Mutating an antibody Fv against a Sphingomonas Rap1a domain protein

The target is a Rap1a immunity protein domain-containing protein from an unclassified Sphingomonas.

Target sequence: MSVGTFLTRADALKAQGIGAMLSPEFAALRDEAKAATRQLRAEDEARRAAGKRPIACVPEGSSVGIMKMLDGLNALSPAEKKQPLKDGYARVLAKRYPCG

Starting Fv, with heavy (HC) and light (LC) chains each numbered sequentially: VH: QVQLVQSGAEVKKPGASVKVSCKASGYTFTKYLIHWVRQAPGQRLEWMGDIDPQYGLKGYNQKFKGRVTITRDTSASTAYMELSSLRSEDTAVYYCARFTPDSLHSWGQGTLVTVSS VL: DIVMTQSPLSLPVTPGEPASISCRSRQSLVNSNGIHRFAWYLQKPGQSPQLLIYKVSNRASGVPDRFSGSGSGTDFTLKISRVEAEDVGVYYCFQRLGFEATFGGGTKLEIK

Folding the sequences together gives this model.
Amino acid sequence: MSVGTFLTRADALKAQGIGAMLSPEFAALRDEAKAATRQLRAEDEARRAAGKRPIACVPEGSSVGIMKMLDGLNALSPAEKKQPLKDGYARVLAKRYPCG
Amino acid sequence: QVQLVQSGAEVKKPGASVKVSCKASGYTFTKYLIHWVRQAPGQRLEWMGDIDPQYGLKGYNQKFKGRVTITRDTSASTAYMELSSLRSEDTAVYYCARFTPDSLHSWGQGTLVTVSS
Amino acid sequence: DIVMTQSPLSLPVTPGEPASISCRSRQSLVNSNGIHRFAWYLQKPGQSPQLLIYKVSNRASGVPDRFSGSGSGTDFTLKISRVEAEDVGVYYCFQRLGFEATFGGGTKLEIK
């Protein structure tokens, strides 16, 4: 799923209000976000083992809330929004938690 | 066969900028870092910085902070190094090299940049 | 940055004799994973540098077995068991402990 598609579906879900959190669409988007996070962590571990630069330097105990992540994804360029959701997550985290 | 082909020699005046290109072939460009290393006449190798082509993540030697900019164009499989505010001591051969597990395995042919008034 | 000091600066050698080049870092080069991203390069006259040894002791493809690397922490050694004419050039040690790399000052190997 691209960043753009994820954002469009998230916007539609937000328009439905709090009851949307029980919907199959909420569960589908949550599962997409979890998959993107899992893929990114696995990739970053492989990158570190290969001597590559870490994607982000997230402080211990820190996390990005879903609304701040959505804001970060919405601020990406049109070209970046065509990329897989994992890559959008990577760009948002790299900007928020730069390594040096 | 991995190959890094650099742009041709340049002659510049002090205060100008130079941009050296490094076109990669024979591998997936986004999988490996590209490092930039220079060598002034008769001097040691000096690391300038590197780039991760996949995410555009960069690092610079603090000696060059503010004067060096490393970029890439993934569609052209090409990395670039731009050095601004040139001085005579920037006269050197500039190399790009591919970082493969823990080493700079493949090197470009080098680009001579001469800075003279 | 991590200063790397090589010795000797100049190394005249009779063909067929052994040679040894030392590289010392100002701090330990062991990363958090126990790995030394430490390498040796040879730059022959008029050529780009070429990799000889990576991760302290692994010979790069095509490098003759007369070249060997050893060391750990702060002290590293490149040995050539029998120097040949094609071995002339400048030898550089290299480290990338973190994300900034440094080279040693070089050792010029010459045939006397």
């Amino acid at each position: 799923m691209s960043v753009g598609t994820f954002l469009t579906r998230a916007d539609a879900l937000k328009a439905q209000g709090i009851g949307a959190m029980l919907s199959p669409e909420f569960a589908a988007l949550r599962d997409e976000a979890k998959a993107a996070t899992r893929q990114l962590r696995a990739e970053d571990e492989a990158r570190r083992a290969a001597g590559k630069r870490p994607i982000a330097c997230v402080p211990e105990g820190s996390s990005v809330g879903i609304m701040k992540m959505l804001d970060g994804l919405n601020a990406l360029s049109p070209a970046e929004k065509k990329q897989p959701l994992k890559d959008g997550y990577a760009r948002v985290l790299a900007k928020r938690y730069p390594c040096g | 066969q991995v190959q890094l082909v650099q742009s041709g020699a340049e002659v510049k005046k002090p205060g100008a900028s130079v941009k050296v290109s490094c076109k990669a072939s024979g591998y997936t460009f986004t999988k490996y870092l590209i490092h930039w290393v220079r060598q002034a006449p008769g001097q040691r190798l000096e690391w300038m910085g590197d780039i991760d082509p996949q995410y555009g993540l960069k690092g610079y030697n603090q000696k060059f902070k503010g004067r060096v900019t490393i970029t890439r164009d993934t569609s052209a499989s090409t990395a670039y190094m731009e050095l601004s505010s040139l001085r005579s001591e920037d006269t050197a051969v500039y190399y790009c090299a591919r970082f493969t597990p823990d080493s700079l395995h493949s090197w470009g042919q080098g680009t001579l940049v001469t800075v003279s008034s | 940055d991590i200063v790397m000091t090589q010795s000797p600066l100049s190394l005249p050698v009779t063909p067929g004799e052994p040679a040894s080049i030392s590289c010392r870092s100002r701090q330990s080069l062991v990363n958090s994973n126990g790995i030394h991203r430490f390498a040796w390069y040879l730059q022959k006259p008029g050529q780009s540098p070429q990799l000889l040894i990576y991760k302290v002791s692994n010979r790069a493809s095509g490098v003759p077995d007369r070249f060997s690397g050893s060391g750990s922490g702060t002290d590293f050694t490149l040995k050539i068991s029998r120097v040949e004419a094609e071995d002339v050039g400048v030898y550089y040690c290299f480290q990338r402990l973190g994300f900034e790399a440094t080279f040693g000052g070089g050792t010029k190997l010459e045939i006397k």

All structures and binding effects here are predicted by computation, not measured.

1. Q: LC Phe99 rests on target Pro54, and its backbone hydrogen-bonds to target Arg53. Is LC Phe99 to Tyr an upgrade or a downgrade? A: A predicted upgrade, making this the incumbent, or best design so far. Tyrosine keeps both contacts and also packs against Arg53, probably gripping this target loop more fully.

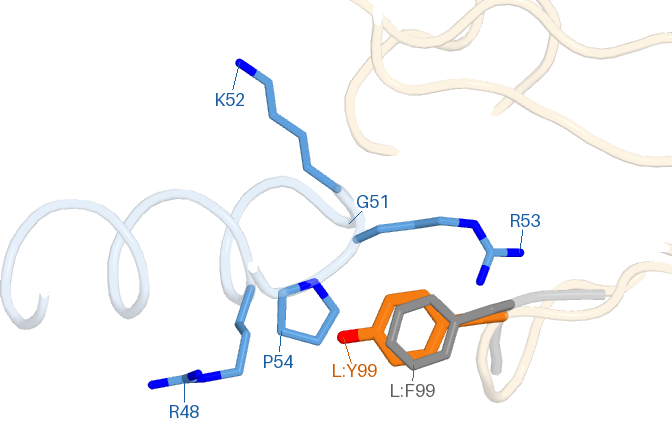
LC Phe99 (old side chain, gray) to Tyr (new, orange) is shown with target Arg53 and Pro54 (blue). The close-ups each come from a single predicted structure, whose polar contacts are dashed; the description keeps to bonds found in a majority of the models.

2. Q: HC Tyr32 has no consistent target contact. Will HC Tyr32 to Phe let the binder engage more strongly? A: No, about as strongly in the model, so the incumbent stays. Phenylalanine makes no lasting contact either, suggesting the hydroxyl matters little.

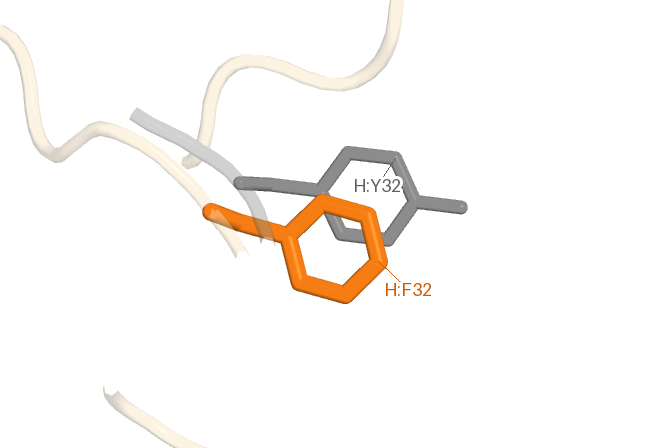
HC Tyr32 to Phe is shown, with no target residue near enough to draw.

3. Q: HC Leu57 lies against target Arg53, HC Gln54 grazes target Glu43 and Arg47, and HC Pro101 grazes target Ala50 and Gly51. Are HC Gln54 to Glu, Leu57 to Glu and Pro101 to Asn together likely to hurt? A: Yes, predicted binding suffers badly, and no reliable pose emerges to show which mutation is responsible.

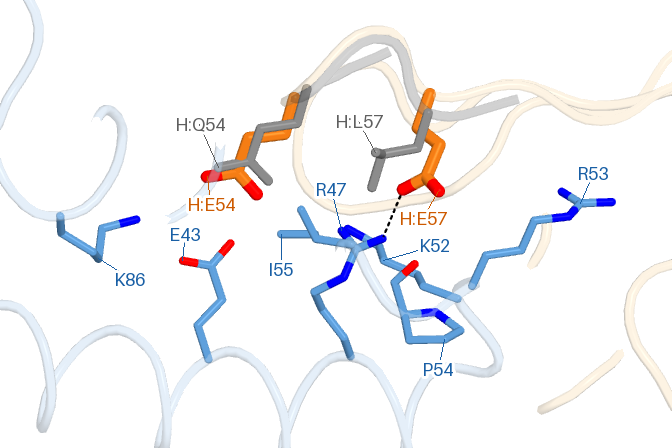
HC Leu57 to Glu and Gln54 to Glu appear with target Glu43, Arg47 and Arg53.

4. Q: LC Tyr99 covers target Arg53 and Pro54. Which binds more strongly, LC Tyr99 to Glu or the incumbent? A: The incumbent, by a wide predicted margin. The variant cannot be placed with confidence. Ring packing seems worth more here than a negative charge beside the arginine.

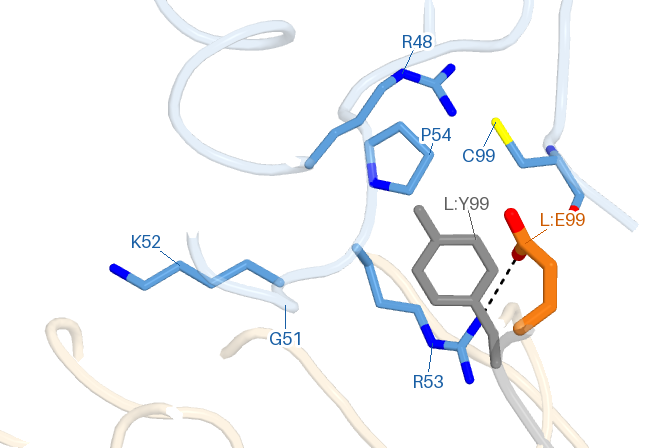
LC Tyr99 to Glu appears with target Arg53 and Pro54.

5. Q: HC Gln54 skims target Glu43 and Arg47. HC Tyr55 hydrogen-bonds to target Glu43 and Asp87 and contacts Arg47, Ile55 and Ala90. LC Arg96 bonds to the target Gly51 backbone. With HC Gln54 to Ile, HC Tyr55 to Trp and LC Arg96 to Leu, is binding tighter or looser? A: Far looser, as modelled, with no dependable pose. Removing hydrogen-bonding groups is a plausible cause, though no mutation is isolated.

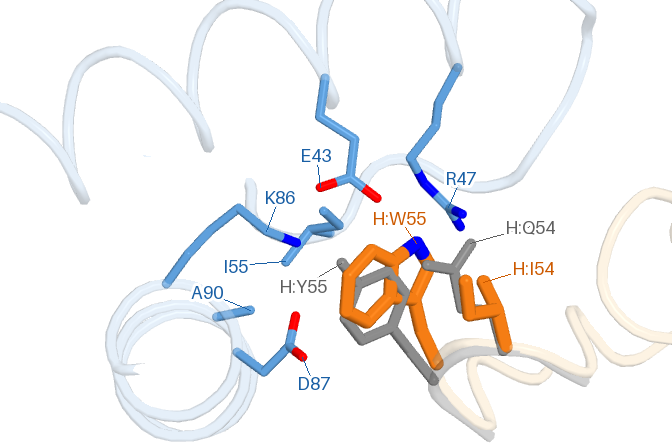
HC Tyr55 to Trp and Gln54 to Ile are overlaid on the earlier pose, near target Glu43, Arg47 and Asp87.

6. Q: HC Leu33 only brushes target Gly51, Lys52 and Arg53, and HC Asp102 has no stable contact. Is HC Leu33 to Ala with HC Asp102 to Glu worth pursuing? A: Yes, it is predicted to bind better and becomes the incumbent. HC Ala33 and Glu102 form backbone-to-backbone hydrogen bonds with target Ala50 and Ala49, respectively. HC Thr30, Tyr32 and His35 gain contacts, while HC Lys31, HC Tyr55 and LC Arg37 give up hydrogen bonds. The smaller alanine may let the target settle closer, but either mutation could contribute.

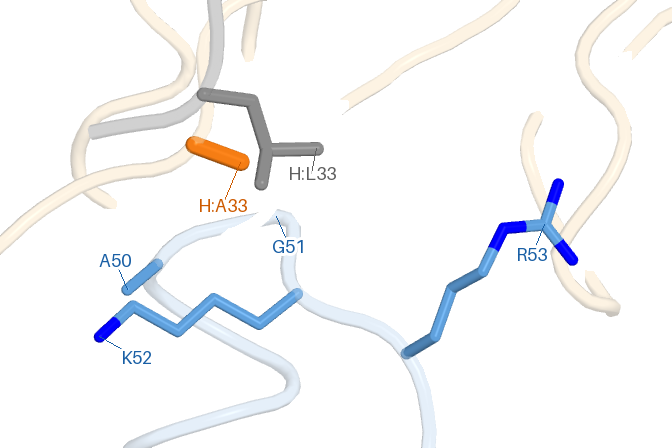
HC Leu33 to Ala appears with target Ala50, Gly51 and Lys52.

7. Q: HC Tyr32 meets target Ala50, HC Phe99 spans target Ala49 through Gly51, and HC Pro101 grazes target Ala49. Are HC Tyr32 to Phe, Phe99 to Tyr and Pro101 to Gln an upgrade or a downgrade? A: A computed upgrade, and all are carried forward. The rings keep their packing, and HC Gln101 bonds backbone to backbone with target Ala49, although LC Asn33 loses its bond to target Glu45. Replacing proline frees a backbone NH, which may contribute to the joint gain.

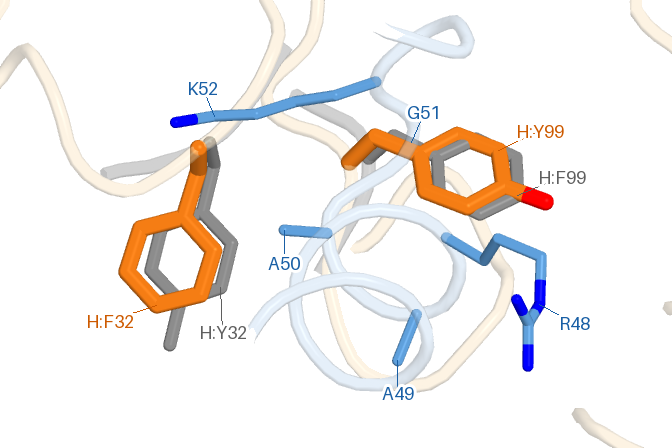
HC Phe99 to Tyr and Tyr32 to Phe appear with target Ala49, Ala50 and Gly51.

8. Q: HC Gln54 hydrogen-bonds to target Lys52 and Arg91, HC Tyr99 covers target Ala49 through Gly51, and HC Glu102 holds target Ala49. Will HC Gln54 to Glu, Tyr99 to Met and Glu102 to Asp strengthen engagement? A: No, it is expected to weaken greatly. HC Glu54 forms salt bridges with target Arg47 and Lys52 but sits near target Asp87. HC Met99 loses target Ala49, which HC Asp102 retains. Charge repulsion and reduced packing may outweigh the new bridges.

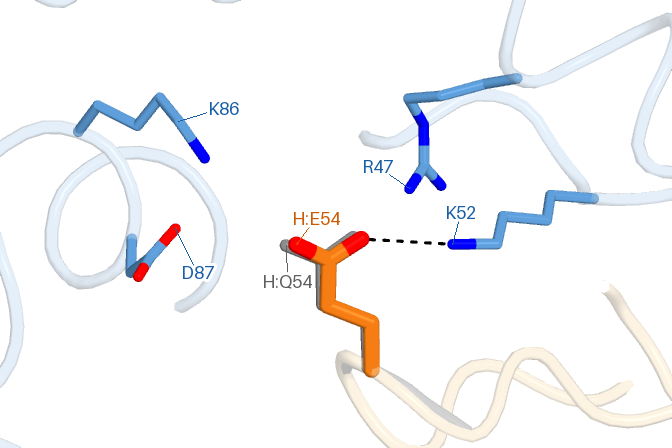
HC Gln54 to Glu appears with target Arg47, Lys52 and Asp87.

9. Q: HC Tyr55 nestles among target Arg47, Ile55, Asp87, Ala90 and Arg91. HC Gln101 bonds to target Ala49, and LC Tyr99 covers target Arg53 and Pro54. Are HC Tyr55 to Asn, HC Gln101 to Tyr and LC Tyr99 to Trp likely to hurt? A: Yes, severely, by prediction. HC Tyr101 keeps the backbone bond and LC Trp99 adds packing on target Arg48, but HC Asn55 merely brushes target Arg47. Losing the HC Tyr55 ring is the likeliest cause, though it is not tested alone.

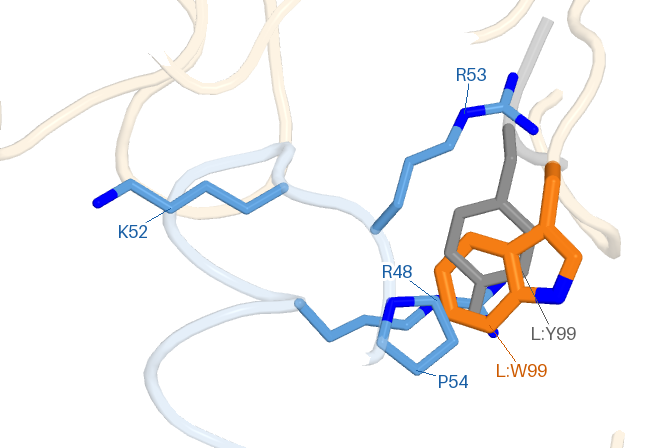
LC Tyr99 to Trp appears with target Arg48, Arg53 and Pro54.

10. Q: HC Ala33 bonds to the target Ala50 backbone and fits against Gly51 and Lys52. How does HC Ala33 to Lys rank against the incumbent? A: The incumbent is predicted to bind far more strongly, and the variant finds no convincing pose. A long, positive side chain probably crowds the loop and repels target Lys52.

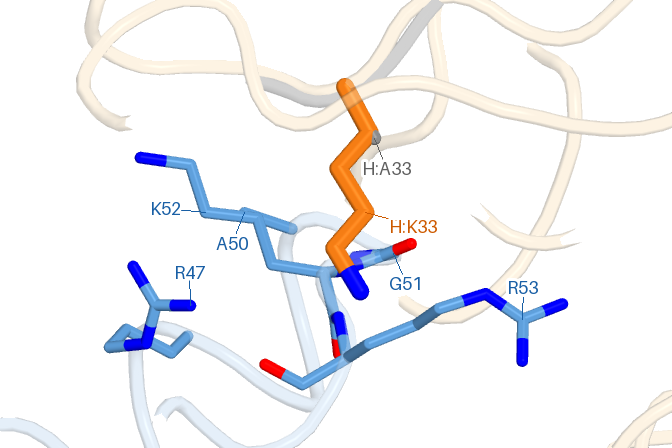
HC Ala33 to Lys is overlaid on the earlier pose, near target Ala50, Gly51 and Lys52.

11. Q: HC Asp50 forms a salt bridge with target Arg53. Does HC Asp50 to Asn bind more tightly or more loosely? A: Much more loosely in the model, with its placement uncertain. Asparagine is similar in size but neutral, so the charge appears to be what matters.

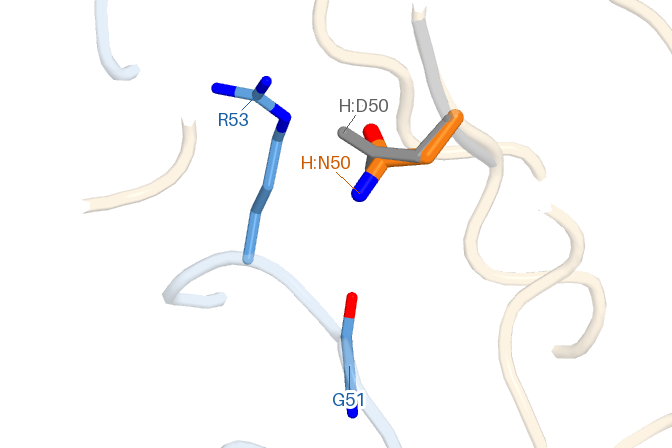
HC Asp50 to Asn is overlaid on the earlier pose, near target Gly51 and Arg53.

12. Q: LC Arg96 touches target Gly51 and hydrogen-bonds to its backbone, despite the nearby positive target Arg53. Is LC Arg96 to His worth pursuing? A: No, computed binding is far worse, without a trustworthy pose. Histidine is probably too short to preserve that bond.

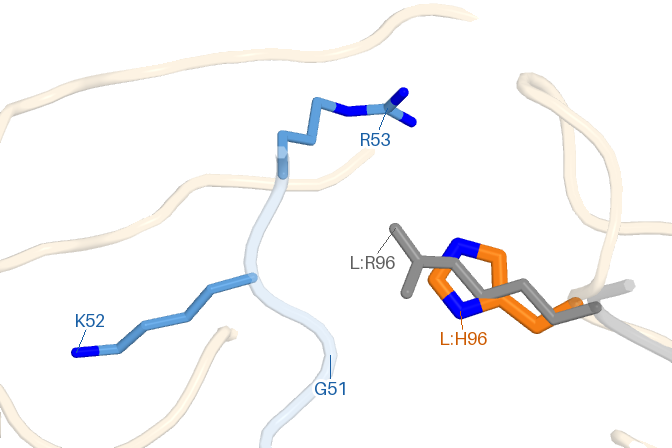
LC Arg96 to His appears with target Gly51 and Arg53.

13. Q: HC Tyr99 lies over target Ala49 through Gly51, and LC Tyr99 over target Arg53 and Pro54. Is HC Tyr99 to Ile with LC Tyr99 to Ser an upgrade or a downgrade? A: A large predicted downgrade. HC Ile99 has no persistent contact, and LC Ser99 keeps only the backbone bond. The binder shifts, gaining hydrogen bonds at HC Tyr55 but losing contacts at HC Thr30, Phe32 and Ala33. Together the rings may keep the loop seated.

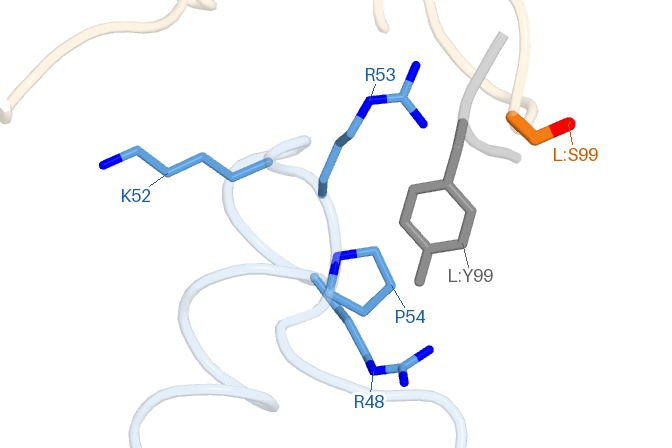
LC Tyr99 to Ser appears with target Arg53 and Pro54.

14. Q: HC Phe32 contacts target Ala50, HC Leu57 meets target Ile55, and LC Tyr99 covers target Arg53 and Pro54. Will HC Phe32 to Met, HC Leu57 to Ile and LC Tyr99 to Asp strengthen binding? A: No, modelled binding is much weaker. HC Ile57 adds packing on target Arg53, and LC Asp99 trades its packing for a salt bridge to that arginine. HC Met32 loses target Ala50, and HC His35 and Gln54 lose hydrogen bonds. Charge pairing again seems a poor substitute for ring packing, though the effects cannot be separated.

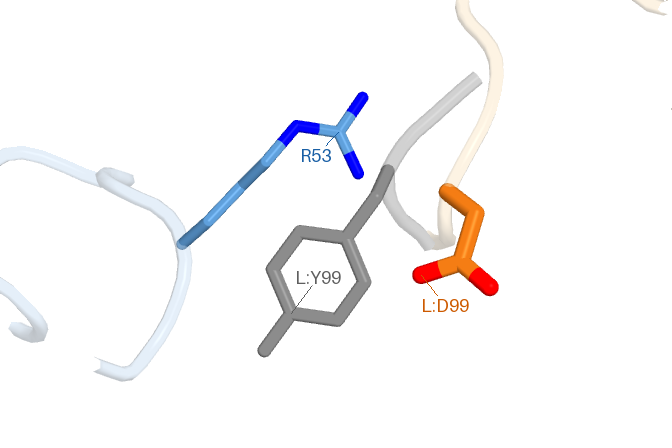
LC Tyr99 to Asp appears with target Arg53, the old binder overlaid on the new pose.

15. Q: HC Lys31 skims target Ala50 and Lys52, HC Gln54 bonds to target Lys52 and Arg91, and LC Tyr99 rests on target Arg53 and Pro54. Are HC Lys31 to Leu, HC Gln54 to Glu and LC Tyr99 to Ala likely to hurt? A: Yes, predicted binding falls steeply, and no pose is credible. Losing the LC ring may contribute, as in variant 4, but so may the other mutations.

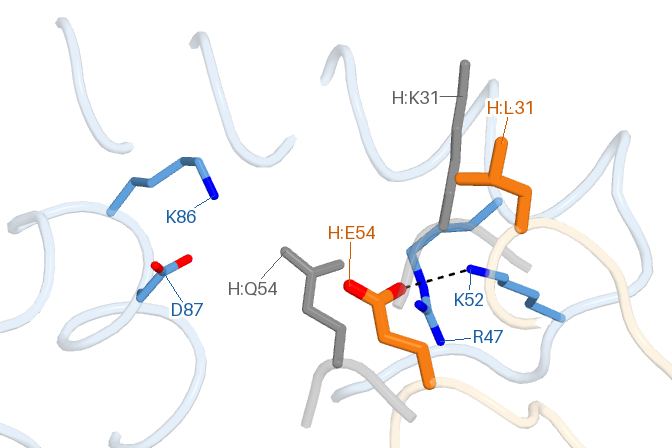
HC Gln54 to Glu and Lys31 to Leu appear with target Arg47, Lys52 and Asp87.

16. Q: HC Lys31 makes only glancing contact with target Ala50 and Lys52. Which binds more strongly, HC Lys31 to Leu alone or the incumbent? A: The incumbent, by a large computed margin. Leucine touches the same residues just as lightly, so local contacts do not explain the drop. Elsewhere, HC Gln54 loses its bond to target Arg91, and HC Tyr55 its packing against target Asp87 and Arg91, suggesting an indirect effect.

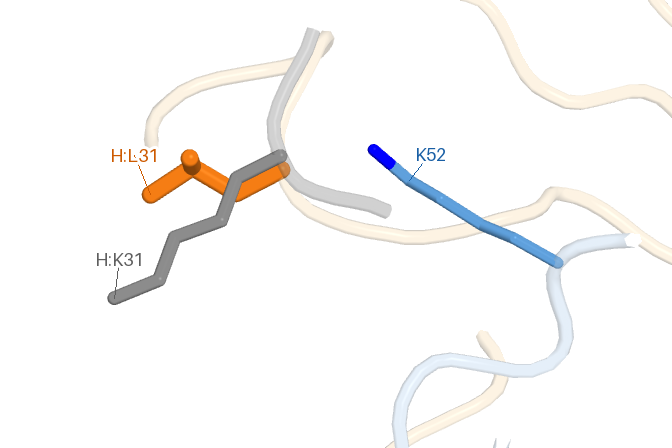
HC Lys31 to Leu appears with target Lys52.

The best design is variant 7, combining LC Phe99 to Tyr with HC Tyr32 to Phe, Leu33 to Ala, Phe99 to Tyr, Pro101 to Gln and Asp102 to Glu. It is predicted to bind far better than the start, with moderate confidence in its modelled interface.

Final sequence: VH: QVQLVQSGAEVKKPGASVKVSCKASGYTFTKFAIHWVRQAPGQRLEWMGDIDPQYGLKGYNQKFKGRVTITRDTSASTAYMELSSLRSEDTAVYYCARYTQESLHSWGQGTLVTVSS VL: DIVMTQSPLSLPVTPGEPASISCRSRQSLVNSNGIHRFAWYLQKPGQSPQLLIYKVSNRASGVPDRFSGSGSGTDFTLKISRVEAEDVGVYYCFQRLGYEATFGGGTKLEIK

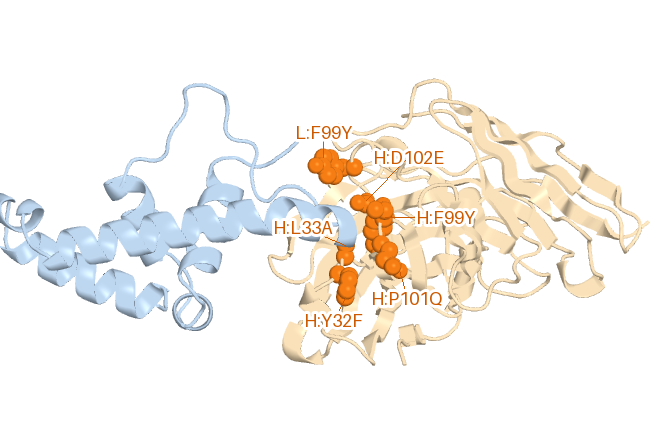
The final complex shows the target in pale blue, the binder in pale orange and the mutated side chains as orange spheres.

The predictions favor a binder that hugs the target's helix end and loop from Ala49 to Pro54. That means a small residue at HC 33, backbone groups free to hydrogen-bond at HC 101 and 102, and aromatic rings at HC 32, HC 99 and LC 99, with tyrosine preferred to phenylalanine at LC 99. They also favor keeping the negative HC Asp50 opposite target Arg53, the long LC Arg96 reaching target Gly51, and the HC Tyr55 ring against the target helix bearing Asp87 and Arg91.

Single mutations argue against lysine at HC 33, asparagine at HC 50, histidine at LC 96, glutamate at LC 99 and, despite its slight contact, leucine at HC 31. Glutamate at HC 54 is also suspect, though tried only in combinations. Although this site is rich in positive charge, the predictions favor close packing and backbone hydrogen bonds over trading existing contacts for extra salt bridges.